# Substitutions in a minibinder against cytidylate kinase

The target was bacterial cytidylate kinase: MKYRVITITREFGSGGRTIGKALGEKLGYDVYDYEFVKKMTMESGLEEDYIKEHGEDANKKNLFSFMWTNAGGSVSDQLFIAQREAITNLANKGNCIIVGRCADYILKDREDVFHVFIHADMDFRAERIVNKYGERTDSPEKRIKDKDKRRKAYYRYYTNYKWGDATNYHMSLNSGKLGIDHCVDLIMKGMDDTL

The starting minibinder, and first reference, was: SIIDTYFKGFEKAIKYYLKEGNSEEARKILVSYAEKFKEVLAELYKKADKKSKIKIKRATRALEILLPYLLEDDSNED

Computed backbone of the complex, before any changes:
């Protein structure tokens, strides 16, 4: 199969992670979500020899002690650089699905990566997050707007691309109209390289 | 130094939090330690000379960025 890696970017409540898990089961691919990538990023940064490998002052032991003492670096930028390295390493191993964290941008120049955006209407997403995650003090619409705003800002800041722009992806799918299972089938069909 | 001691403790709290997969117990420990560390930094700042004040402000800023990043809980949601 030409494509060894799938990236899924998604609106909150659209079922993008659920689609990723179903694809992983069907393809035998590992699924790496935001928490997994964050954990890898932090664990790599905590290794004693991180600073040696990146050519920094020998008196600084790990990424966090470096950021702690370094006047010139942005903590947020250093975290993104470490995350980019983690995502690139996952893609090099192959046979995986990576959800979010600008993976579409980070891996944009690779020929073996299939990029997907999942979206749905507000009412579908609002109902889904309440049914799946329960009620909270703030409305589901506010929860969705706040989370999508943070995703858009993060994406714009690090990539200077427009989050969810059709030109960033091989496929953009409305999960609320199509259904989760149909989205999975369409993605698998789109990845078919018999042509 | 006292700052280095608290920083090493913060690293241990981060490692525990990551190992425990965002457990409520590990989250409470991380937040509690971070808040205590902020208080210690604030007290040190009051008595610090000019050079030390710069170092303490950097430490405080780093903590203010790292803690929300670690505690962000939207990673596994659709």
């Amino acid at each position: 199969m030409k494509y060894r890696v799938i990236t899924i970017t998604r609106e909150f409540g659209s079922g993008g992670r659920t689609i990723g898990k179903a694809l992983g089961e069907k393809l035998g691919y590992d699924v790496y979500d935001y928490e997994f990538v964050k954990k890898m990023t932090m664990e790599s940064g905590l290794e004693e020899d991180y600073i040696k490998e990146h050519g920094e002052d020998a008196n600084k032991k790990n990424l966090f002690s470096f950021m702690w003492t370094n006047a010139g670096g942005s903590v947020s930028d250093q975290l993104f650089i470490a995350q980019r390295e983690a995502i690139t390493n996952l893609a090099n191993k192959g046979n995986c699905i990576i959800v979010g964290r600008c993976a579409d941008y980070i891996l944009k120049d690779r020929e073996d990566v299939f990029h997907v955006f999942i979206h749905a209407d507000m009412d579908f997403r609002a109902e889904r997050i309440v049914n799946k995650y329960g009620e909270r003090t703030d409305s589901p619409e506010k929860r969705i707007k706040d989370k999508d705003k943070r995703r858009k800002a993060y994406y714009r800041y690090y990539t200077n691309y427009k989050w969810g722009d059709a030109t960033n992806y091989h496929m953009s799918l409305n999960s609320g109209k199509l259904g989760i299972d149909h989205c999975v089938d369409l993605i698998m069909k789109g990845m078919d390289d018999t042509l | 130094s006292i700052i280095d001691t608290y920083f090493k403790g913060f690293e241990k709290a981060i490692k525990y939090y990551l190992k425990e997969g965002n457990s409520e117990e590990a989250r409470k420990i991380l937040v509690s330690y971070a808040e205590k560390f902020k208080e210690v930094l604030a007290e040190l700042y009051k008595k610090a000379d000019k050079k030390s004040k710069i170092k303490i402000k950097r430490a405080t800023r780093a903590l203010e960025i790292l803690l929300p990043y670690l505690l962000e809980d939207d990673s596994n949601e659709d």

All structures and outcomes here were predicted computationally, and none was tested by experiment.

## Design 1: Ala62→Thr and Glu72→Asp

Binder Ala62 only grazed target Val75, while Glu72 hydrogen-bonded to target Tyr34 and Lys38. With both substitutions introduced, predicted affinity rose, making this the reference.

Thr62 rested against target Val75, and Asp72 kept the glutamate's contacts. The larger threonine may have filled a small gap, though neither substitution was tested alone.

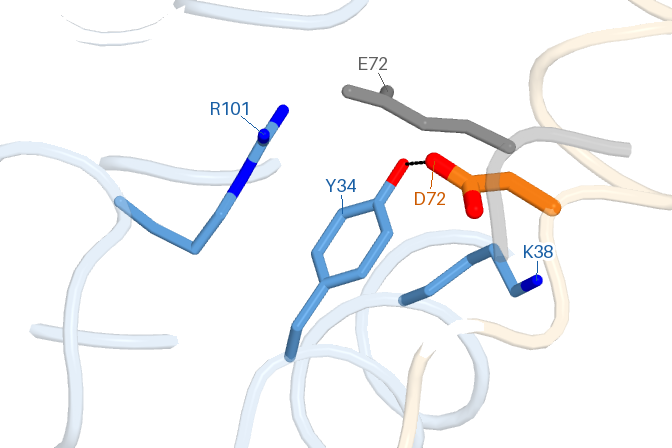
Glu72→Asp, with the old side chain gray, the new one orange, and target Tyr34, Lys38 and Arg101 blue. Each close-up shows one of several predicted models, with close polar atoms joined by dashes; some don't hold up in repeat predictions, and the text doesn't count them.

## Design 2: Phe7→Met and Leu18→Asp

In the binder's first helix, Phe7 lay against target Phe64 and Trp68, and Leu18 against target Lys39 and Met42. Versus the reference, this design was predicted to bind worse and was dropped.

It could not be placed reliably on the target, so its contacts were unknown. One possible cost was putting a charge beside the target's nonpolar Met42.

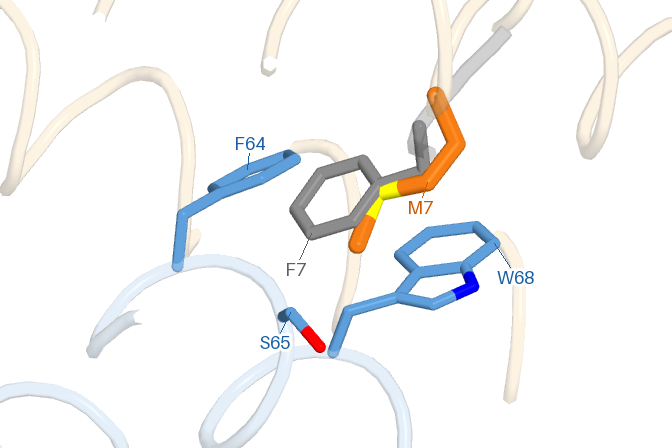
Phe7→Met beside target Phe64, Ser65 and Trp68.

## Design 3: Phe7→Lys, Pro68→Arg and Glu77→Ile

Binder Phe7 touched target Phe64 and Trp68, Pro68 had no stable partner, and Glu77 formed salt bridges with target Arg10, Lys147 and Arg151. For this variant, computed affinity improved, and it became the reference.

Lys7 stayed against target Trp68, which binder Phe10, Glu11 and Leu63 now also reached. Ile77 lay on target Phe12 and Tyr133, while Arg68 found no lasting contact. Fuller enclosure of the tryptophan and nonpolar packing in the tail may have outweighed the lost salt bridges.

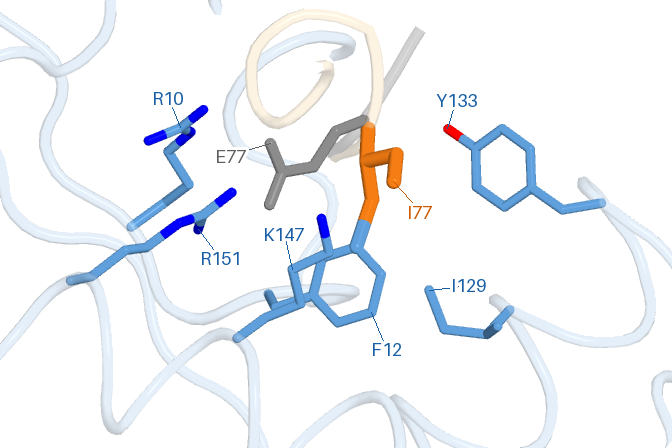
Glu77→Ile among target Arg10, Phe12, Tyr133, Lys147 and Arg151.

## Design 4: Tyr69→Phe and Asp74→Leu

Binder Tyr69, in the third helix, sat among target Lys38, Met42 and Leu79 and hydrogen-bonded to Gln83. Binder Asp74 formed a salt bridge with target Arg151. In the prediction, the pair seemed to hurt binding, so the reference stood.

Phe69 touched more neighbors but lacked the hydroxyl for target Gln83, and Leu74 met target Arg151 without pairing its charge. Extra packing apparently could not replace those polar interactions.

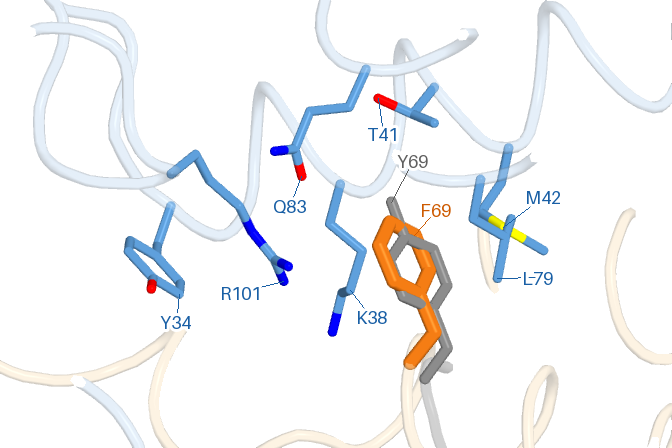
Tyr69→Phe among target Lys38, Thr41, Met42, Leu79, Gln83 and Arg101.

## Design 5: Glu11→Lys and Ser75→Gly

Binder Glu11 touched target Leu46 and Phe64 and hydrogen-bonded to Trp68. Ser75, in the binder's tail, hydrogen-bonded to target Glu35. With these substitutions in place, modelled affinity held steady, and neither was kept.

Lys11 retained the packing but lost the hydrogen bond, and the Gly75 backbone bonded to target Arg10 instead. Gains and losses may have cancelled out.

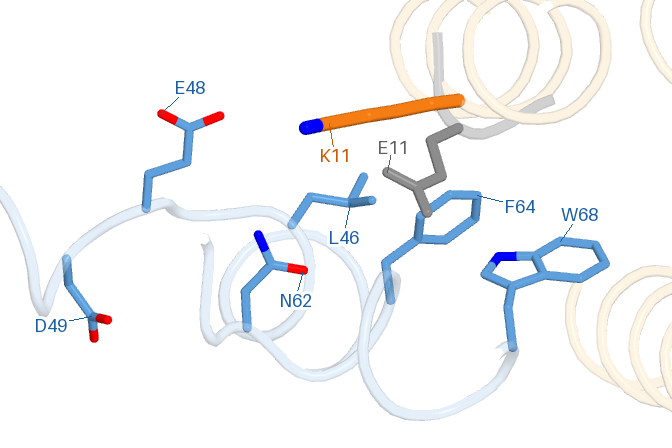
Glu11→Lys near target Leu46, Asn62, Phe64 and Trp68.

## Design 6: Tyr69→Phe and Ser75→Gly

This pair removed two binder hydroxyls, from Tyr69, bonded to target Gln83, and Ser75, bonded to target Glu35. Compared with the reference, the design was expected to bind worse and was set aside.

Phe69 stayed packed without its hydrogen bond, and Gly75 made only faint contact. Since Ser75→Gly had been part of a neutral pair, the missing tyrosine hydroxyl was the likelier cause.

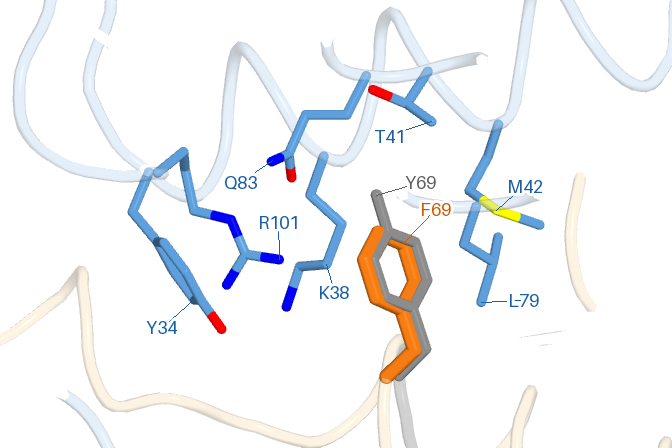
Tyr69→Phe with target Lys38, Met42, Leu79 and Gln83.

## Design 7: Lys7→Phe and Lys15→Ile

Binder Lys7 leaned on target Trp68, and Lys15 on target Leu46. Predicted affinity declined for this variant, and both lysines stayed.

Ile15 kept the same partner and Phe7 added target Phe64, but binder Phe10 and Glu11 lost their hold on target Trp68. A ring at position 7 may have competed with its own neighbors for that patch.

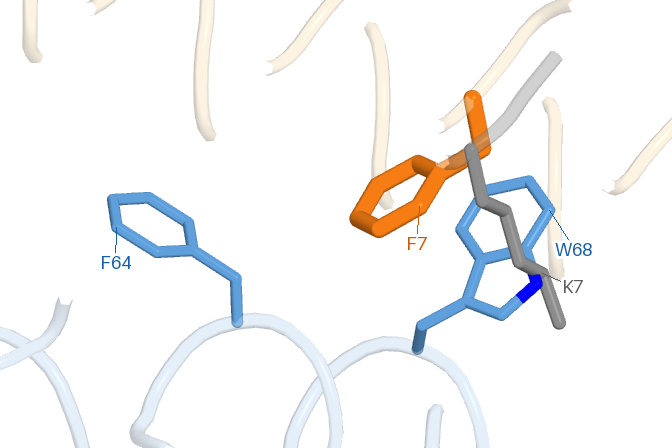
Lys7→Phe beside target Phe64 and Trp68.

## Design 8: Leu63→Tyr and Tyr69→His

Binder Leu63 touched target Trp68, while Tyr69 reached past target Met42 and Leu79 to Gln83. As modelled, the substitutions seemed to hurt binding badly, and they were discarded.

Tyr63 still met the tryptophan, and His69 kept its packing but made no bond to target Gln83. The binder's first helix also lost contacts with target Leu46 and Met42. Histidine was perhaps too short, and the added bulk at 63 may have shifted the fit.

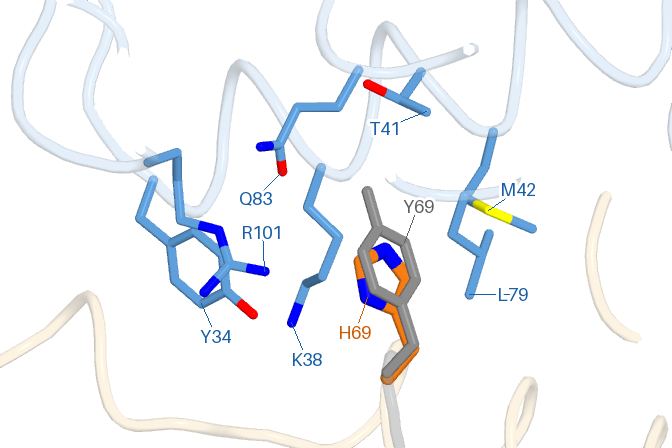
Tyr69→His among target Lys38, Met42, Leu79 and Gln83.

## Design 9: Asn22→Met and Leu66→Ile

Asn22, in a binder loop, hydrogen-bonded to target Glu35, and binder Leu66 contacted target Phe64, Met67 and Leu79. With the two substitutions made, computed affinity rose, giving a new reference.

Met22 lay along target Glu35 and Lys39, Ile66 kept target Phe64 and Met67, and binder Leu18 gained target Glu43. Charged side chains have nonpolar stems, which a flexible methionine may have covered well, although Ile66 could also have contributed.

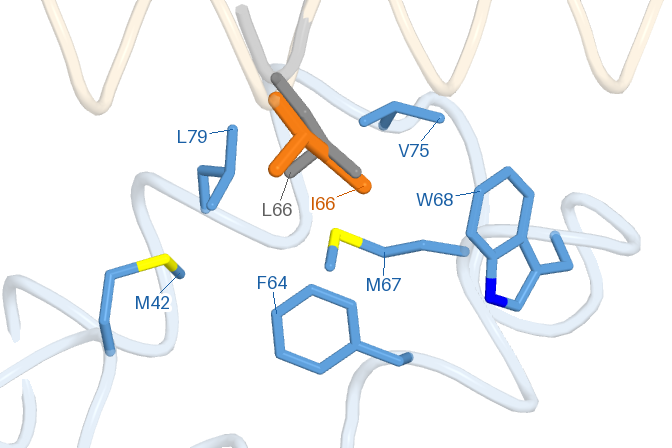
Leu66→Ile among target Phe64, Met67, Trp68 and Leu79.

## Design 10: Met22→Phe, Ile65→Ala and Ser75→Gly

Binder Met22 touched target Glu35 and Lys39, while binder Ile65 and Ser75 touched target Val75 and Tyr34, respectively. Against the reference, this design was predicted to bind more weakly and was not kept.

Phe22 added target Lys38, Ala65 still reached target Val75, and Gly75 merely brushed the surface. The smaller side chains may have buried less area, but the contacts gave no clear explanation.

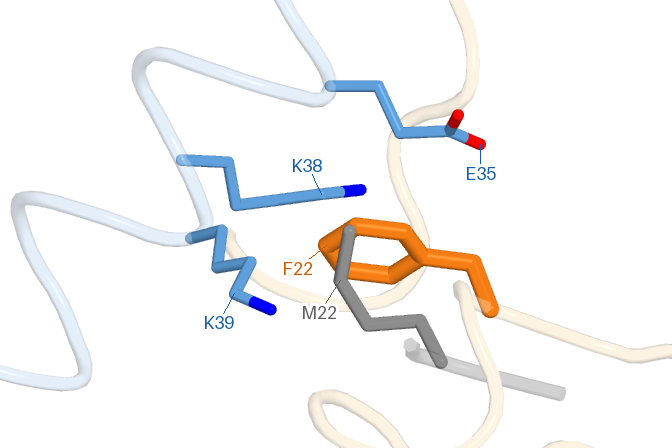
Met22→Phe beside target Glu35, Lys38 and Lys39.

## Design 11: Lys7→Val, Glu11→Phe and Ser75→Tyr

Binder Lys7 rested on target Trp68, Glu11 hydrogen-bonded to target Asn62 and Trp68, and Ser75 touched target Tyr34. For this variant, modelled affinity declined sharply, leaving the reference unchanged.

Val7 kept its partner and both new rings found packing, but the glutamate's hydrogen bonds vanished, and binder Ile14, Leu18 and Met22 each lost a contact. Lysine had been tolerated at 11 in design 5, so bulk may have mattered more than the lost bonds.

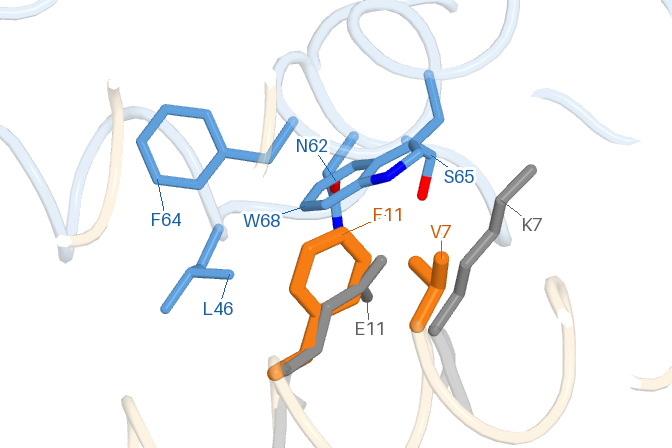
Glu11→Phe and Lys7→Val near target Leu46, Asn62, Phe64, Ser65 and Trp68.

## Design 12: Lys7→Tyr, Leu18→Phe and Asp73→Leu

Binder Lys7 contacted target Trp68, Leu18 spanned target Lys39, Met42 and Glu43, and binder Asp73 had no consistent partner. The trio appeared to hurt predicted binding severely and was dropped.

Tyr7 bonded to the target backbone at Phe64 and Ser65, Phe18 lost target Glu43, and Leu73 hardly engaged. As in design 7, binder Phe10 and Glu11 let go of target Trp68, again suggesting that a ring at 7 displaced useful contacts.

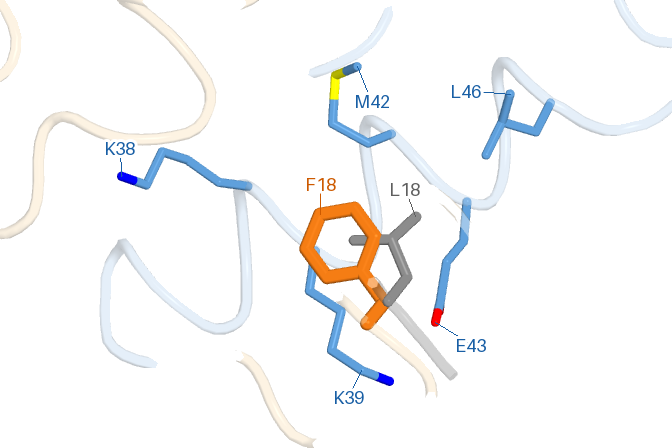
Leu18→Phe among target Lys39, Met42, Glu43 and Leu46.

## Design 13: Ile66→Tyr and Asp74→Glu

Binder Ile66 sat against target Phe64 and Met67, and Asp74 formed a salt bridge with target Arg150. Versus the reference, this design was computed to bind far worse and was discarded.

Tyr66 reached target Trp68 and the backbone of Phe64, but binder Glu11 lost its bond to that tryptophan. Glu74 lost the salt bridge despite keeping the charge. Crowding at 66, excess length at 74, or both could have been responsible.

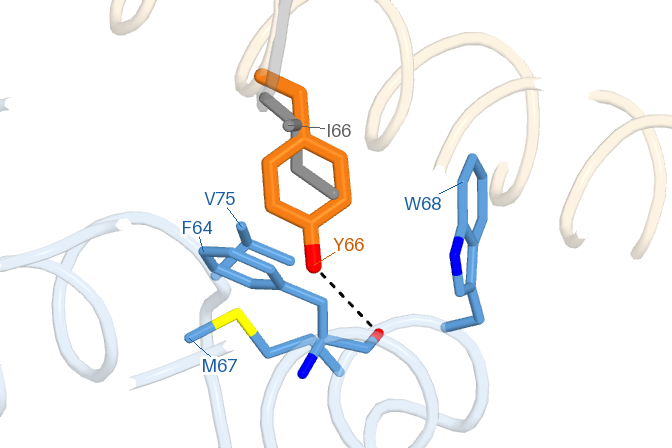
Ile66→Tyr among target Phe64, Met67, Trp68 and Val75.

## Design 14: Met22→Gly and Ile77→Glu

Binder Met22 covered target Glu35 and Lys39, and Ile77 lay on target Phe12 and Tyr133. With these substitutions introduced, predicted affinity fell steeply, and the reference stood.

Gly22 made no stable contact, while Glu77 kept both aromatic partners and gained a salt bridge to target Lys147. That gain probably could not repay losing the methionine's packing and placing a charge against two rings.

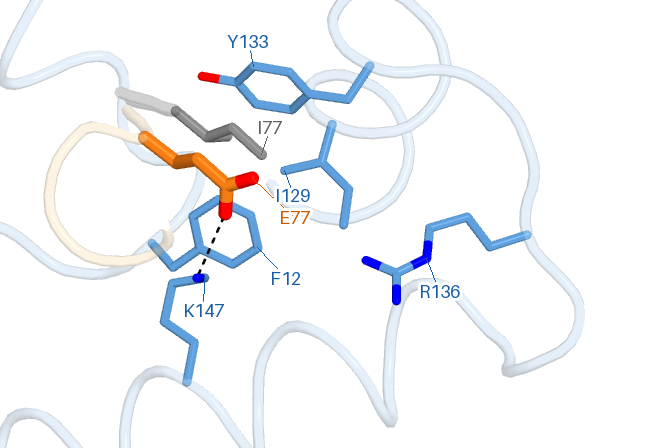
Ile77→Glu near target Phe12, Tyr133 and Lys147.

## Design 15: Phe37→Leu, Leu63→Pro and Leu70→His

Binder Phe37 and Leu63 both touched target Trp68, while Leu70 lay on target Met42 and bonded through its backbone to target Lys38. In the prediction, these substitutions seemed to hurt binding greatly, and none was kept.

No dependable binding arrangement emerged. Proline may have disrupted the binder's third helix, but its effect could not be separated from the other two.

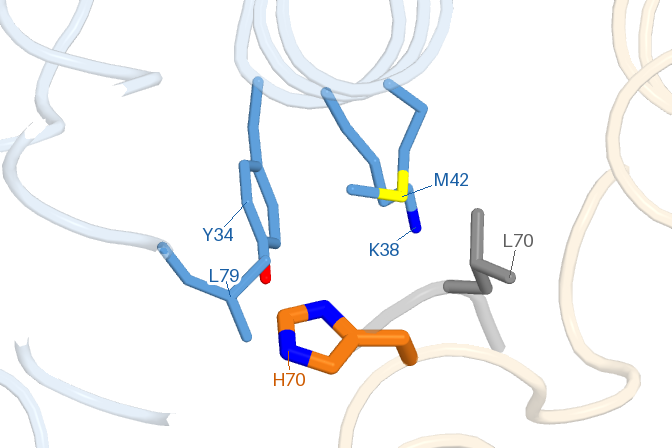
Leu70→His, overlaid on the reference's pose, with target Tyr34, Lys38, Met42 and Leu79.

## The best design

Design 9 finished on top, with predicted binding far better than the start. It carried Phe7→Lys, Asn22→Met, Ala62→Thr, Leu66→Ile, Pro68→Arg, Glu72→Asp and Glu77→Ile.

Its sequence was: SIIDTYKKGFEKAIKYYLKEGMSEEARKILVSYAEKFKEVLAELYKKADKKSKIKIKRATRTLEIILRYLLDDDSNID

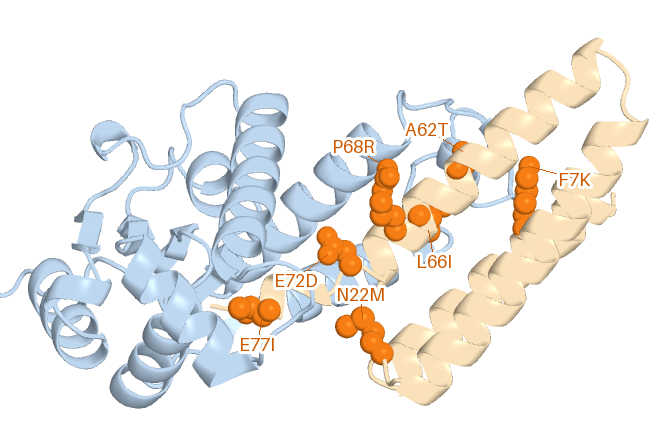
The final complex, with the target pale blue, the binder pale orange, and side chains that differ from the start as orange spheres.

## What this target wants from a binder

Substitutions always came in groups, so preferences at single positions are inferences.

Around target Phe64, Met67, Trp68 and Val75, the predictions favored a shared grip. Binder Phe10, Ile14, Phe37, Leu63, Ile65 and Ile66 supplied nonpolar packing, alongside a flexible Lys7 and hydrogen bonds from Glu11 and Thr62.

Along the target helix bearing Lys38, Lys39 and Met42, they favored nonaromatic, hydrophobic side chains at binder positions 18, 22 and 70, plus a tyrosine at 69 whose hydroxyl reached target Gln83. In the binder's tail, they favored Ile77 against target Phe12 and Tyr133, and a short acid at 74 paired with a target arginine. Binder Asp78, never varied, held target Gly13, Arg17, Thr18 and Arg128.

The predictions disfavored designs with new aromatic rings at binder positions 7, 11, 18, 22, 63 or 66, a replacement for Tyr69 or Asp74, or a proline in the third helix. Larger side chains often gained contacts while their neighbors lost them, so the favored designs were those in which the whole patch fit together.